Researcher: The target is dihydroneopterin triphosphate diphosphatase: MPKPPKIPQSVLVIIHTPALDVLLLERADHAAFWQSVTGSKDRLDEPLADTAVREVGEETGIMIGGALVPRSALFDWQYSIDYEIYPEFRYRYEAGVLYNTEHWFSLQVPERIDVSLAPREHTAYMWLPYEEAASRCFSSSNADAILQLPRRLAARPIDPQSGQLAGERGQ

The starting binder is a nanobody, numbered sequentially along its chain: QVQLQESGGGLVQAGGSLRLSCKASGISLSIGAMTWYRQAPGKERELVALILVTGFRETVDSVKGRFTISRDNVQNTVYLEMNNLKPEDTAVYYCNAFDDRTDVDYWGQGTQVTVSS

Co-folded model of the target and the binder:
């Protein structure tokens, strides 16, 4: 069966500890290519936060919303980048699609936890301090996002009624 | 149209040096990872070296200390400097560019390196 067209809306999820160790995954299709969790919407109407939860679960086995990693640990940076899809690859998308939009999130986990990989997608994982993790990413936008982690976390809104960190926004 | 063109191969005696070039057109090398692979007769294509946009670079153990990968973003060219060549380095060398936004590999046509004893 031919694959359905790609949806040009994706998420990037920087998974980190409180000490700013960052999780990287090695791509199965390219040895030594390290990245954060990333993936596109499965449906046009899928909320971005749900895409982030699904992709994290599929790629790492981390259950967002469970006792170890509550839903509030997923932080929507409310920030995205656009990049042009090169003309020779626009055939993968519906006609008229020229740009992909990638939306940035972080997920705090309590420590360097073990993950369960999807072996068709990733073959290894490692935890690194965030600056070293950025230097190992094959993608420049992924590296840039990781380097912004301290600034993004310091600017995280606090819920004024509870004093707690703001939760994720829905799509 | 994206094109990668390798050059710089040839016949060299063991202990010699070569510098391979991979010039890209239709794609900027500043947006992706660049990799050199090689394929010897009767063998599978194997990774030799990679360079990331961050400047991080790595070579496989069999060529560590002898081969160096580098990038010139102004000329849109990636190089593989090969020193102290051995007959086991004989292979066709291929340049690869990977575009993470489209999940597409681009491959050059390859350049032959032959190391005589």
């Amino acid at each position: 069966m031919p694959k359905p067209p790609k949806i040009p809306q994706s998420v990037l999820v920087i998974i980190h500890t409180p000490a700013l160790d960052v999780l990287l995954l090695e791509r199965a299709d390219h040895a030594a290519f390290w990245q954060s969790v990333t993936g596109s919407k499965d449906r046009l109407d899928e909320p971005l936060a749900d895409t982030a939860v699904r992709e994290v679960g599929e790629e790492t086995g981390i259950m967002i919303g469970g006792a170890l990693v509550p839903r509030s640990a997923l932080f929507d940076w409310q920030y995205s980048i656009d990049y042009e899809i090169y003309p020779e690859f626009r055939y993968r998308y519906e006609a008229g699609v020229l740009y992909n939009t990638e939306h940035w999130f972080s997920l705090q986990v309590p420590e360097r936890i073990d993950v369960s990989l999807a072996p068709r997608e990733h073959t290894a994982y490692m935890w690194l301090p965030y600056e070293e993790a950025a230097s190992r990413c094959f993608s420049s936008s992924n590296a840039d996002a990781i380097l912004q982690l301290p600034r993004r976390l310091a600017a995280r809104p606090i819920d004024p009624q509870s004093g707690q960190l703001a939760g994720e926004r829905g799509q | 149209q994206v094109q990668l063109q390798e050059s710089g191969g040839g016949l060299v005696q063991a202990g010699g040096s070569l510098r391979l070039s991979c010039k890209a057109s239709g794609i900027s090398l500043s947006i992706g990872a660049m990799t050199w692979y090689r394929q010897a007769p009767g063998k599978e294509r194997e990774l030799v070296a990679l360079i990331l946009v961050t400047g991080f670079r790595e070579t496989v153990d069999s060529v560590k200390g002898r081969f160096t990968i580098s990038r010139d973003n102004v000329q849109n060219t990636v190089y593989l400097e090969m020193n102290n060549l051995k007959p086991e380095d004989t292979a066709v060398y291929y340049c690869n560019a990977f575009d993470d936004r489209t999940d597409v590999d681009y491959w050059g046509q390859g350049t032959q390196v032959t190391v005589s004893s």

Where does it sit?

Modeller: Its CDR loops cover the target's Arg27 and His30 to Phe33, the stretch from Tyr83 to Arg92, and the segment from Ala134 to Ala143. The site mixes aromatic rings with serines and arginines. All structures and binding effects here are computational predictions, with no experimental measurements behind them.

Researcher: The first candidate combines Val53Phe in CDR2 with Val104His in CDR3. Val53 touches the target's Ser140, and Val104 its Phe89. Is predicted binding tightened or loosened?

Modeller: Tightened, by the look of it, and this becomes the running best. Phe53 spreads across the target's Phe138, Ser139, Ser140 and Ala143, while His104 stays against Phe89. Either ring could offer a better surface than valine, so neither gets sole credit.

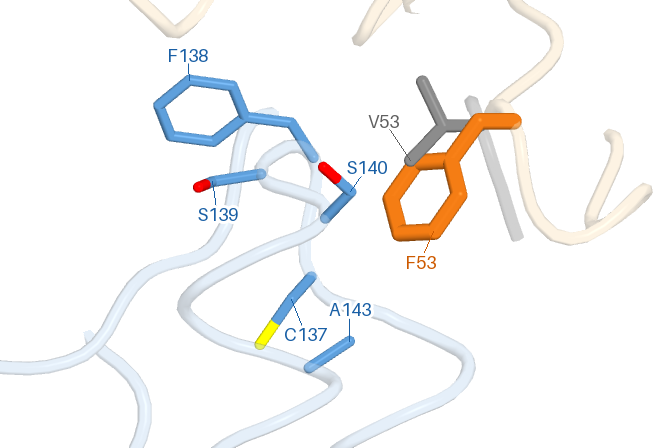
Val53Phe beside the target's Phe138, Ser139, Ser140 and Ala143, with the old side chain gray, the new one orange and target residues blue. The close-ups each come from a single predicted structure, whose polar contacts are dashed; some don't hold up in repeat predictions, and the text doesn't count them.

Researcher: Phe53Leu replaces the ring covering that patch. Is this variant predicted to bind more strongly?

Modeller: No, it appears comparable, so Phe53 stays. Leucine reaches only the target's Ser140, which suggests that the ring's wider coverage adds little.

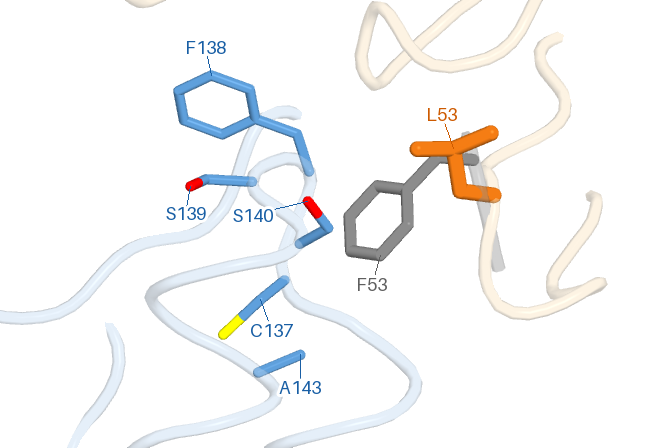
Phe53Leu near the target's Phe138, Ser139, Ser140 and Ala143.

Researcher: Ser28 in CDR1 has no steady contact with the target. Can you help me understand how Ser28Thr affects recognition?

Modeller: Predicted recognition looks essentially the same, and the change is not kept. Threonine makes no lasting contact either, so its extra methyl group probably has nothing to engage.

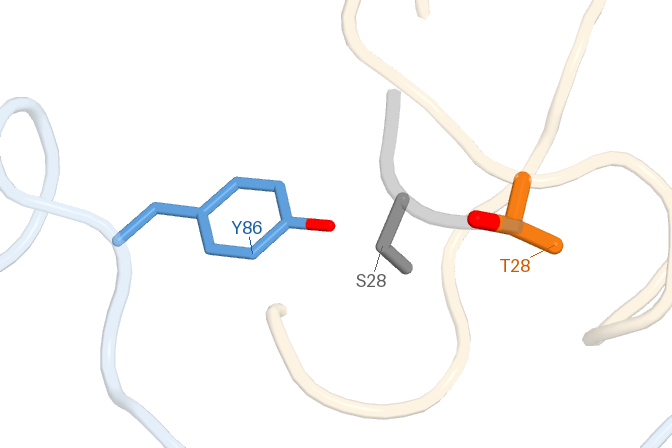
Ser28Thr with the target's Tyr86.

Researcher: Phe53 covers the patch around the target's Ser140, and Asp105 in CDR3 rests against the target's His30 and hydrogen-bonds to it. Rate Phe53Asn with Asp105His: helps, hurts or neutral?

Modeller: It hurts predicted binding badly, and the running best stands. The binder cannot be placed reliably, leaving no new contacts to interpret. Losing aspartate's bond to His30 is a plausible cause, but the two changes are not separated.

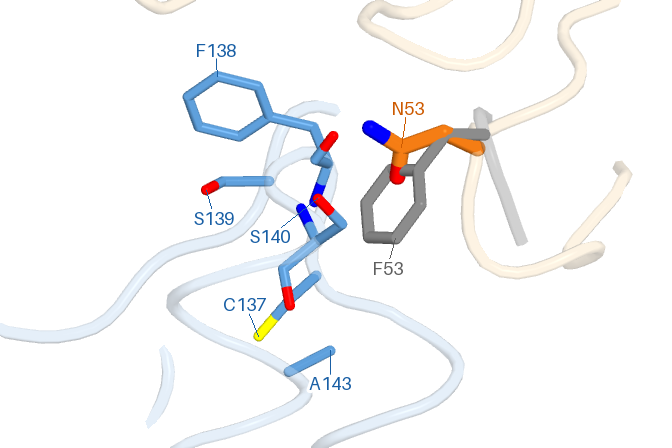
Phe53Asn near the target's Phe138, Ser139, Ser140 and Ala143.

Researcher: Phe98 in CDR3 lies among the target's Arg27, His30, Phe33 and Phe138. Does Phe98His tighten or loosen binding?

Modeller: It tightens it greatly in the prediction, giving a new running best. His98 keeps His30, Phe33 and Phe138 but leaves Arg27. Elsewhere, the binder's Leu50 loses the target's Ala32, and its Thr102 loses a backbone hydrogen bond to Arg92. These losses don't explain the gain; perhaps a smaller, polar ring suits this partly polar spot.

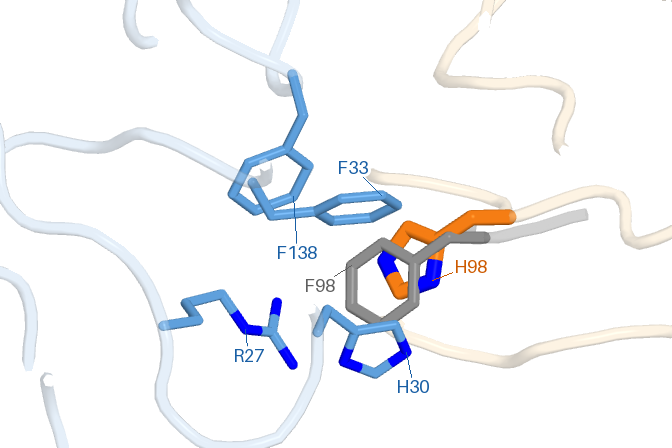
Phe98His among the target's Arg27, His30, Phe33 and Phe138.

Researcher: Now Ser28Thr comes with Asp100Tyr in CDR3. Ser28 has no steady partner, while Asp100 touches the target's Phe138 and Ser139 and hydrogen-bonds to Ser140, including its backbone. Is stronger binding predicted?

Modeller: Yes, it appears to bind more strongly, and both changes carry forward. Tyr100 lies along the target's Tyr83, Phe138, Ser139 and Ser140, still hydrogen-bonding to Ser140. Thr28 grazes the target's Tyr86, the binder's Ser30 gains a hydrogen bond to that tyrosine, and Leu50 regains Ala32. Since Ser28Thr alone was neutral earlier, the broad ring at 100 is the likelier contributor.

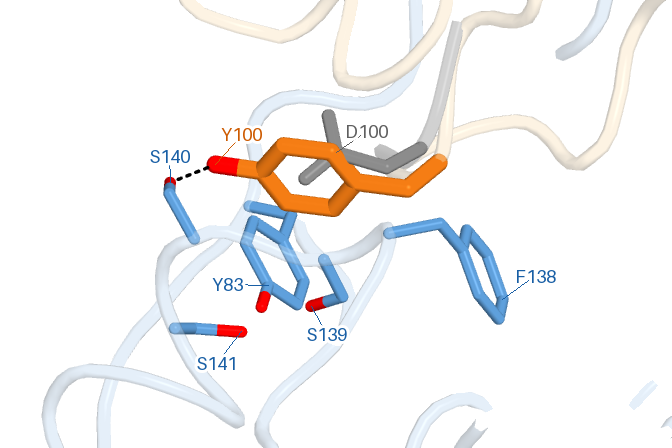
Asp100Tyr beside the target's Tyr83, Phe138, Ser139 and Ser140.

Researcher: Phe53 now touches the target's Phe138, Ser139 and Ser140. What does Phe53Ser do to recognition?

Modeller: Recognition is predicted to be much the same, and Phe53 remains. Serine only brushes Ser140, while the binder's Arg101 gains contact with the target's Tyr86. Position 53 seems to bear little of the load.

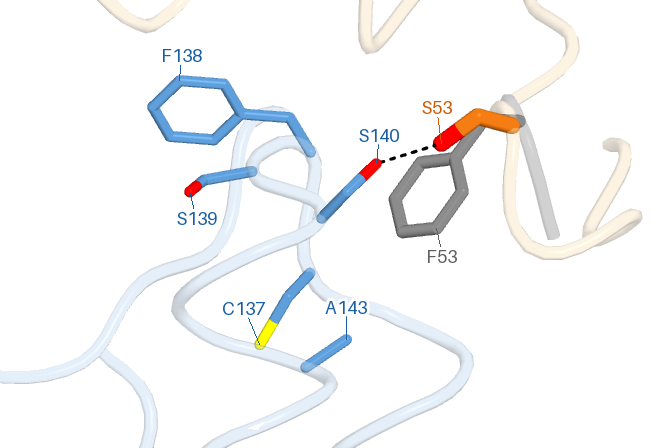
Phe53Ser near the target's Phe138, Ser139 and Ser140.

Researcher: Leu52 in CDR2 rests against the target's Arg136 and Phe138. Asp103 in CDR3 forms a salt bridge with the target's Arg27, though it is also near the like-charged Asp29. How do you rate Leu52Ile with Asp103Ala?

Modeller: The pair hurts predicted binding severely and is dropped. Ile52 keeps the same partners, but Ala103 has no stable contact. The lost salt bridge is the natural suspect, although isoleucine's different branching may also cost something.

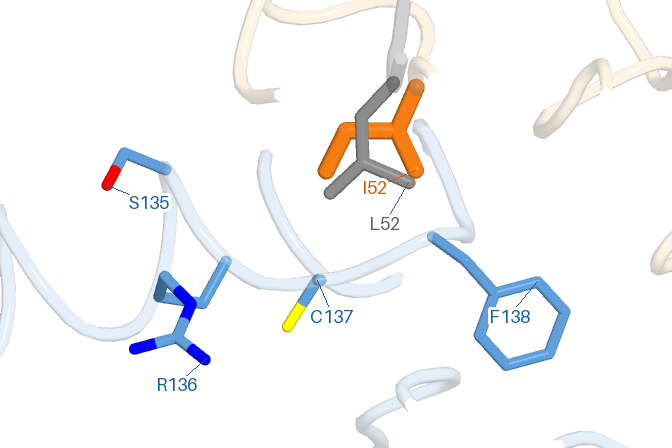
Leu52Ile beside the target's Arg136 and Phe138.

Researcher: Asp105Pro replaces the side chain that touches and hydrogen-bonds to the target's His30. Tighter or looser?

Modeller: Much looser, according to the prediction, so Asp105 stays. Proline makes no steady contact with the target. Its side chain cannot supply the hydrogen bond, and its rigid backbone may also distort CDR3.

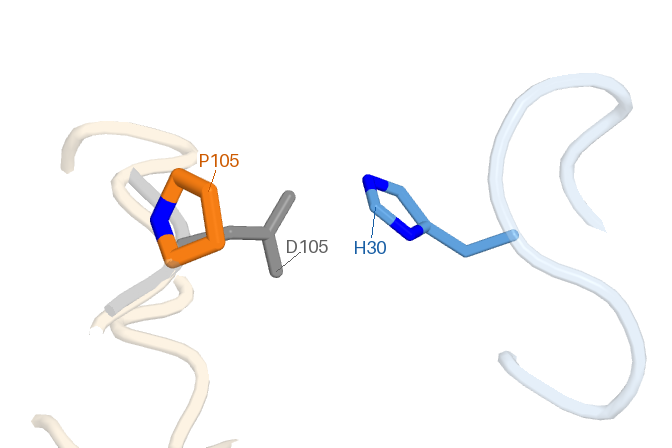
Asp105Pro with the target's His30.

Researcher: His98 sits against the target's His30, Phe33 and Phe138. Is the His98Asp variant expected to bind more strongly?

Modeller: No, it is predicted to bind far more weakly and is set aside. No dependable binding arrangement emerges. Polarity alone is evidently not enough: these aromatic neighbours probably favor a ring and accommodate a short, charged side chain poorly.

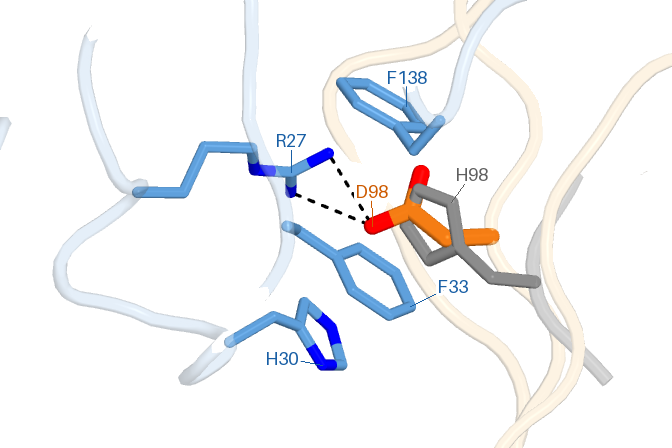
His98Asp among the target's Arg27, His30, Phe33 and Phe138.

Researcher: The binder's Ala33, in CDR1, touches the target's Phe33. I wonder how Ala33Ile affects recognition.

Modeller: Predicted recognition suffers heavily, so alanine stays. Isoleucine reaches both Phe33 and Phe138 on the target, but the binder's Leu50 loses Ala32 and its Phe53 loses Phe138. The added bulk may prop the surfaces apart.

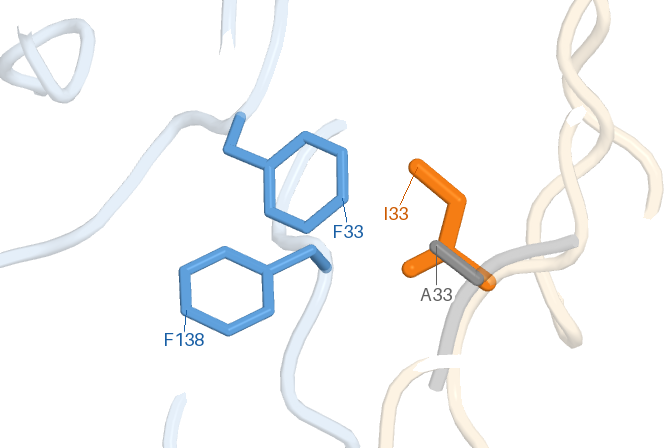
Ala33Ile beside the target's Phe33 and Phe138.

Researcher: In CDR3, Thr102 touches the target's Tyr86 and Phe89, and His104 also meets Phe89. Does Thr102Gln with His104Pro help, hurt or do neither?

Modeller: It hurts greatly in the prediction, and the pair is not kept. The complex is too uncertain to read contacts from. Proline could disturb the loop's shape, but this candidate cannot say which change is responsible.

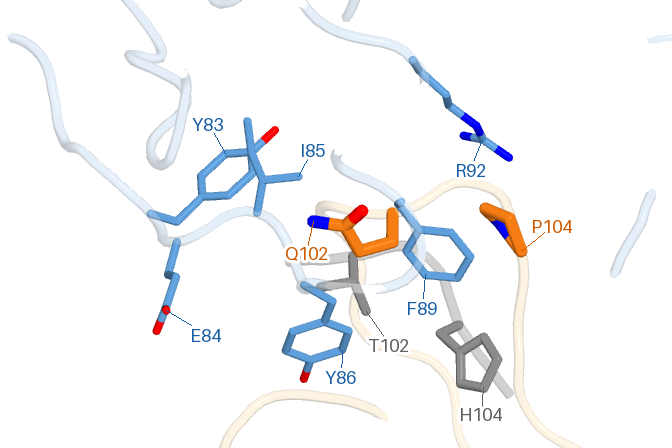
Thr102Gln and His104Pro near the target's Tyr86, Phe89 and Arg92.

Researcher: The binder's Ala33 meets the target's Phe33, and Leu50 in CDR2 meets both Ala32 and Phe33. With Ala33Leu and Leu50Phe, is binding tightened or loosened?

Modeller: Greatly loosened, the prediction suggests, so neither is adopted. There is no trustworthy placement for the binder. Both changes add bulk against the same target ring, and crowding would fit the Ala33Ile result, though either could be at fault.

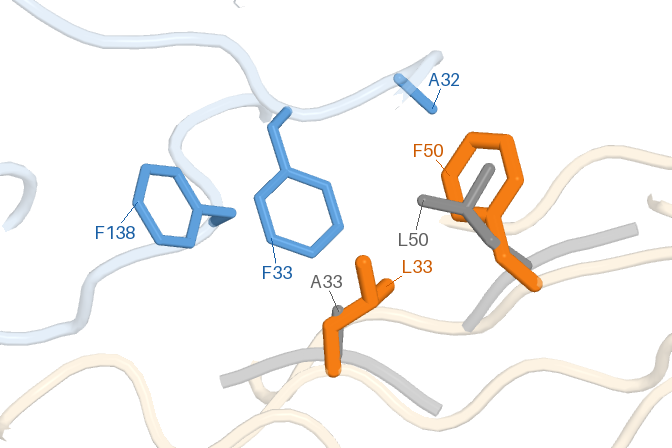
Ala33Leu and Leu50Phe near the target's Ala32, Phe33 and Phe138.

Researcher: Asp105Ile puts a hydrophobic side chain where aspartate hydrogen-bonds to the target's His30. Is stronger binding predicted?

Modeller: No, it appears to bind much more weakly, and Asp105 is retained. Isoleucine still touches His30 but forms no hydrogen bond. That histidine seems to need a polar partner, beyond simple contact.

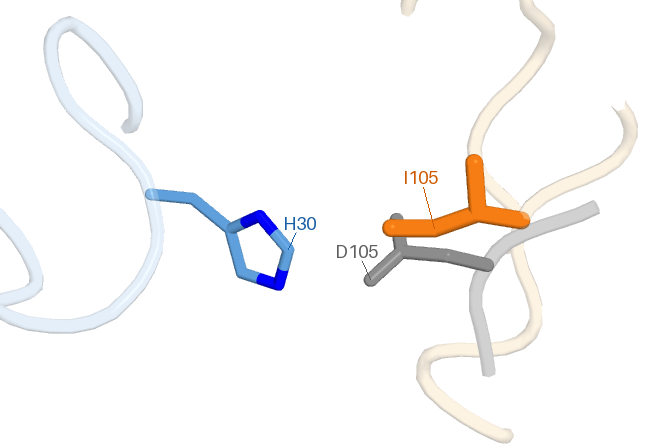
Asp105Ile with the target's His30.

Researcher: What about Thr102Gln alone, replacing the threonine against the target's Tyr86 and Phe89? How does recognition respond?

Modeller: Predicted recognition improves, making this the running best. Gln102 keeps both contacts and hydrogen-bonds to the backbone of the target's Glu84 and Tyr86, while its own backbone bonds to Arg92. The binder's Ser30 loses its bond to Tyr86, and Asp103 is no longer close to the target's Asp29. Glutamine's longer reach probably lets its amide find backbone groups that threonine misses. This also points to His104Pro as the trouble in the earlier pair.

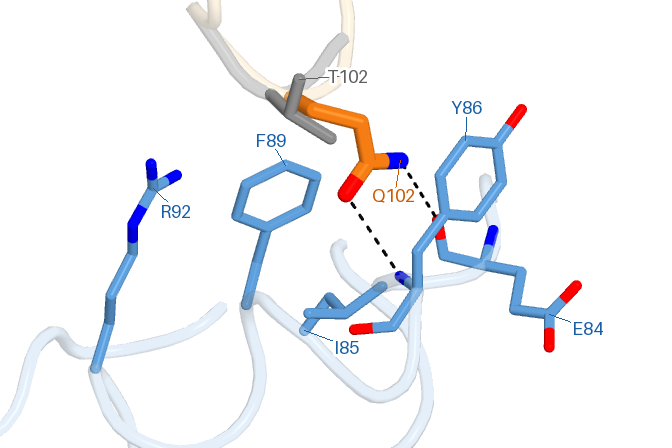
Thr102Gln among the target's Glu84, Tyr86, Phe89 and Arg92.

Researcher: The binder's Ser30, in CDR1, just grazes the target's Tyr86, and Asp105 still hydrogen-bonds to the target's His30. Rate Ser30Asp with Asp105Leu.

Modeller: They hurt predicted binding badly and are discarded. The binder's Asp30 skims the target's Ser140, and Leu105 touches His30 without a hydrogen bond. The binder's Phe53 gains Ala143 and its Tyr100 gains Ser141, but its framework Leu47 loses Ala31 and its His98 loses His30. The binder may be tilting away from the His30 loop. Other replacements of Asp105 make that change the likelier cause, though Ser30Asp is not tested alone.

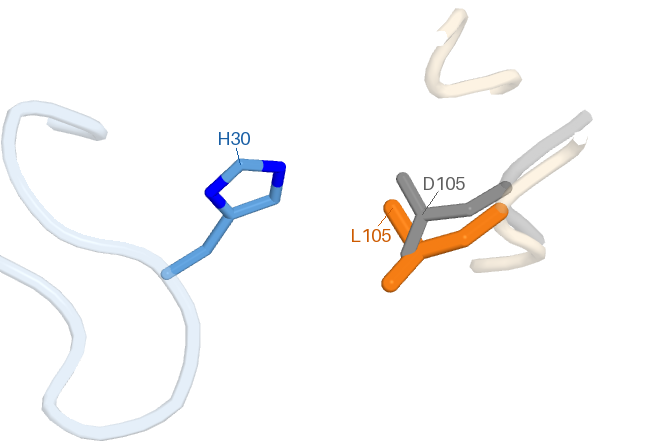
Asp105Leu with the target's His30.

Researcher: Phe53 and Tyr100 both touch the target's Phe138, Ser139 and Ser140, and Tyr100 hydrogen-bonds to Ser140. Do Phe53Asn and Tyr100Phe together tighten or loosen binding?

Modeller: Seemingly neither, in the prediction, so the running best holds. Asn53 makes only glancing contact with Ser140, while Phe100 keeps the ring contacts without the hydrogen bond. The ring at 100 probably matters more than its hydroxyl. Tolerance of Asn53 here also casts suspicion on Asp105His in the earlier pairing.

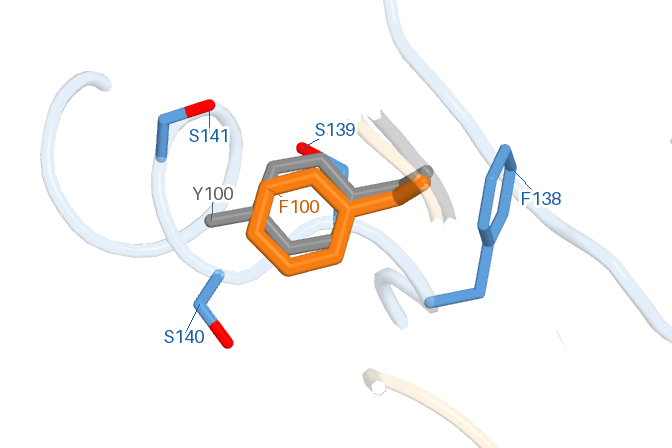
Tyr100Phe beside the target's Phe138, Ser139 and Ser140.

Researcher: Phe56 in CDR2 lies against the target's Arg136. Is Phe56Tyr predicted to bind more strongly?

Modeller: No, it appears comparable, and Phe56 stays. Tyrosine keeps the contact and adds a hydrogen bond to Arg136. That bond may merely replace one with water, for little net gain.

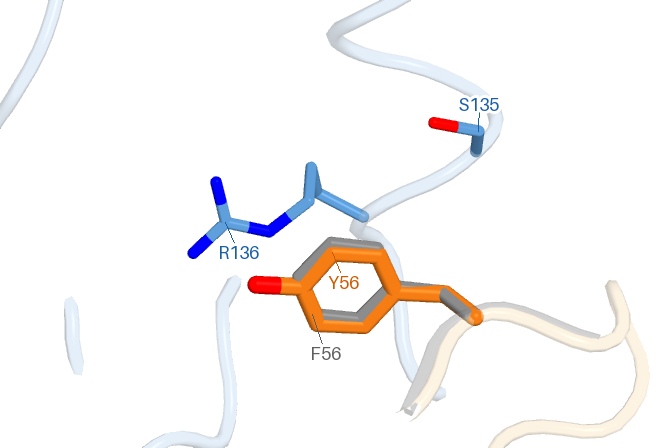
Phe56Tyr near the target's Ser135 and Arg136.

Researcher: Which design comes out best overall?

Modeller: The one carrying Ser28Thr, Val53Phe, Phe98His, Asp100Tyr, Thr102Gln and Val104His. It is predicted to bind far better than the start, with a confidently modelled interface: QVQLQESGGGLVQAGGSLRLSCKASGITLSIGAMTWYRQAPGKERELVALILFTGFRETVDSVKGRFTISRDNVQNTVYLEMNNLKPEDTAVYYCNAHDYRQDHDYWGQGTQVTVSS

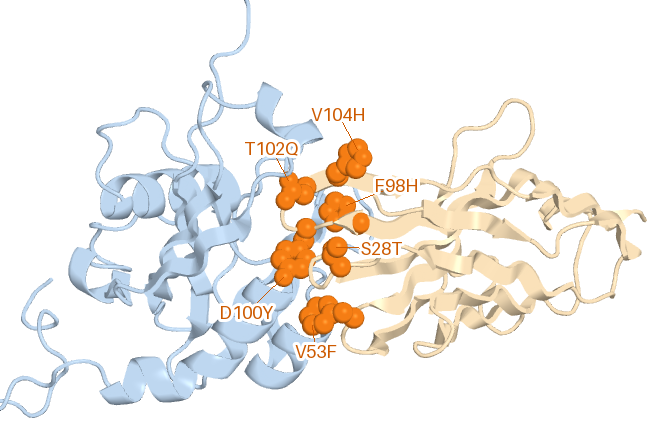
The final complex, with the target pale blue, the binder pale orange and side chains that differ from the start as orange spheres.

Researcher: So what does this target want from a binder?

Modeller: The predictions favor an interface carried mainly by CDR3. They prefer histidine at 98, among the target's His30, Phe33 and Phe138; an aromatic ring at 100, along Phe138 to Ser140; and glutamine at 102, reaching the backbone of Glu84 and Tyr86. They favor aspartate at 105 for the target's His30, and probably at 103 for its Arg27. Binder position 33 does best staying small, whereas 53 accepts varied side chains and 56 takes phenylalanine or tyrosine.

They argue against extra bulk facing the target's Phe33, aspartate at 98, proline at 104 or 105, and trading the polar contacts of Asp105 or, less certainly, Asp103 for hydrophobic side chains.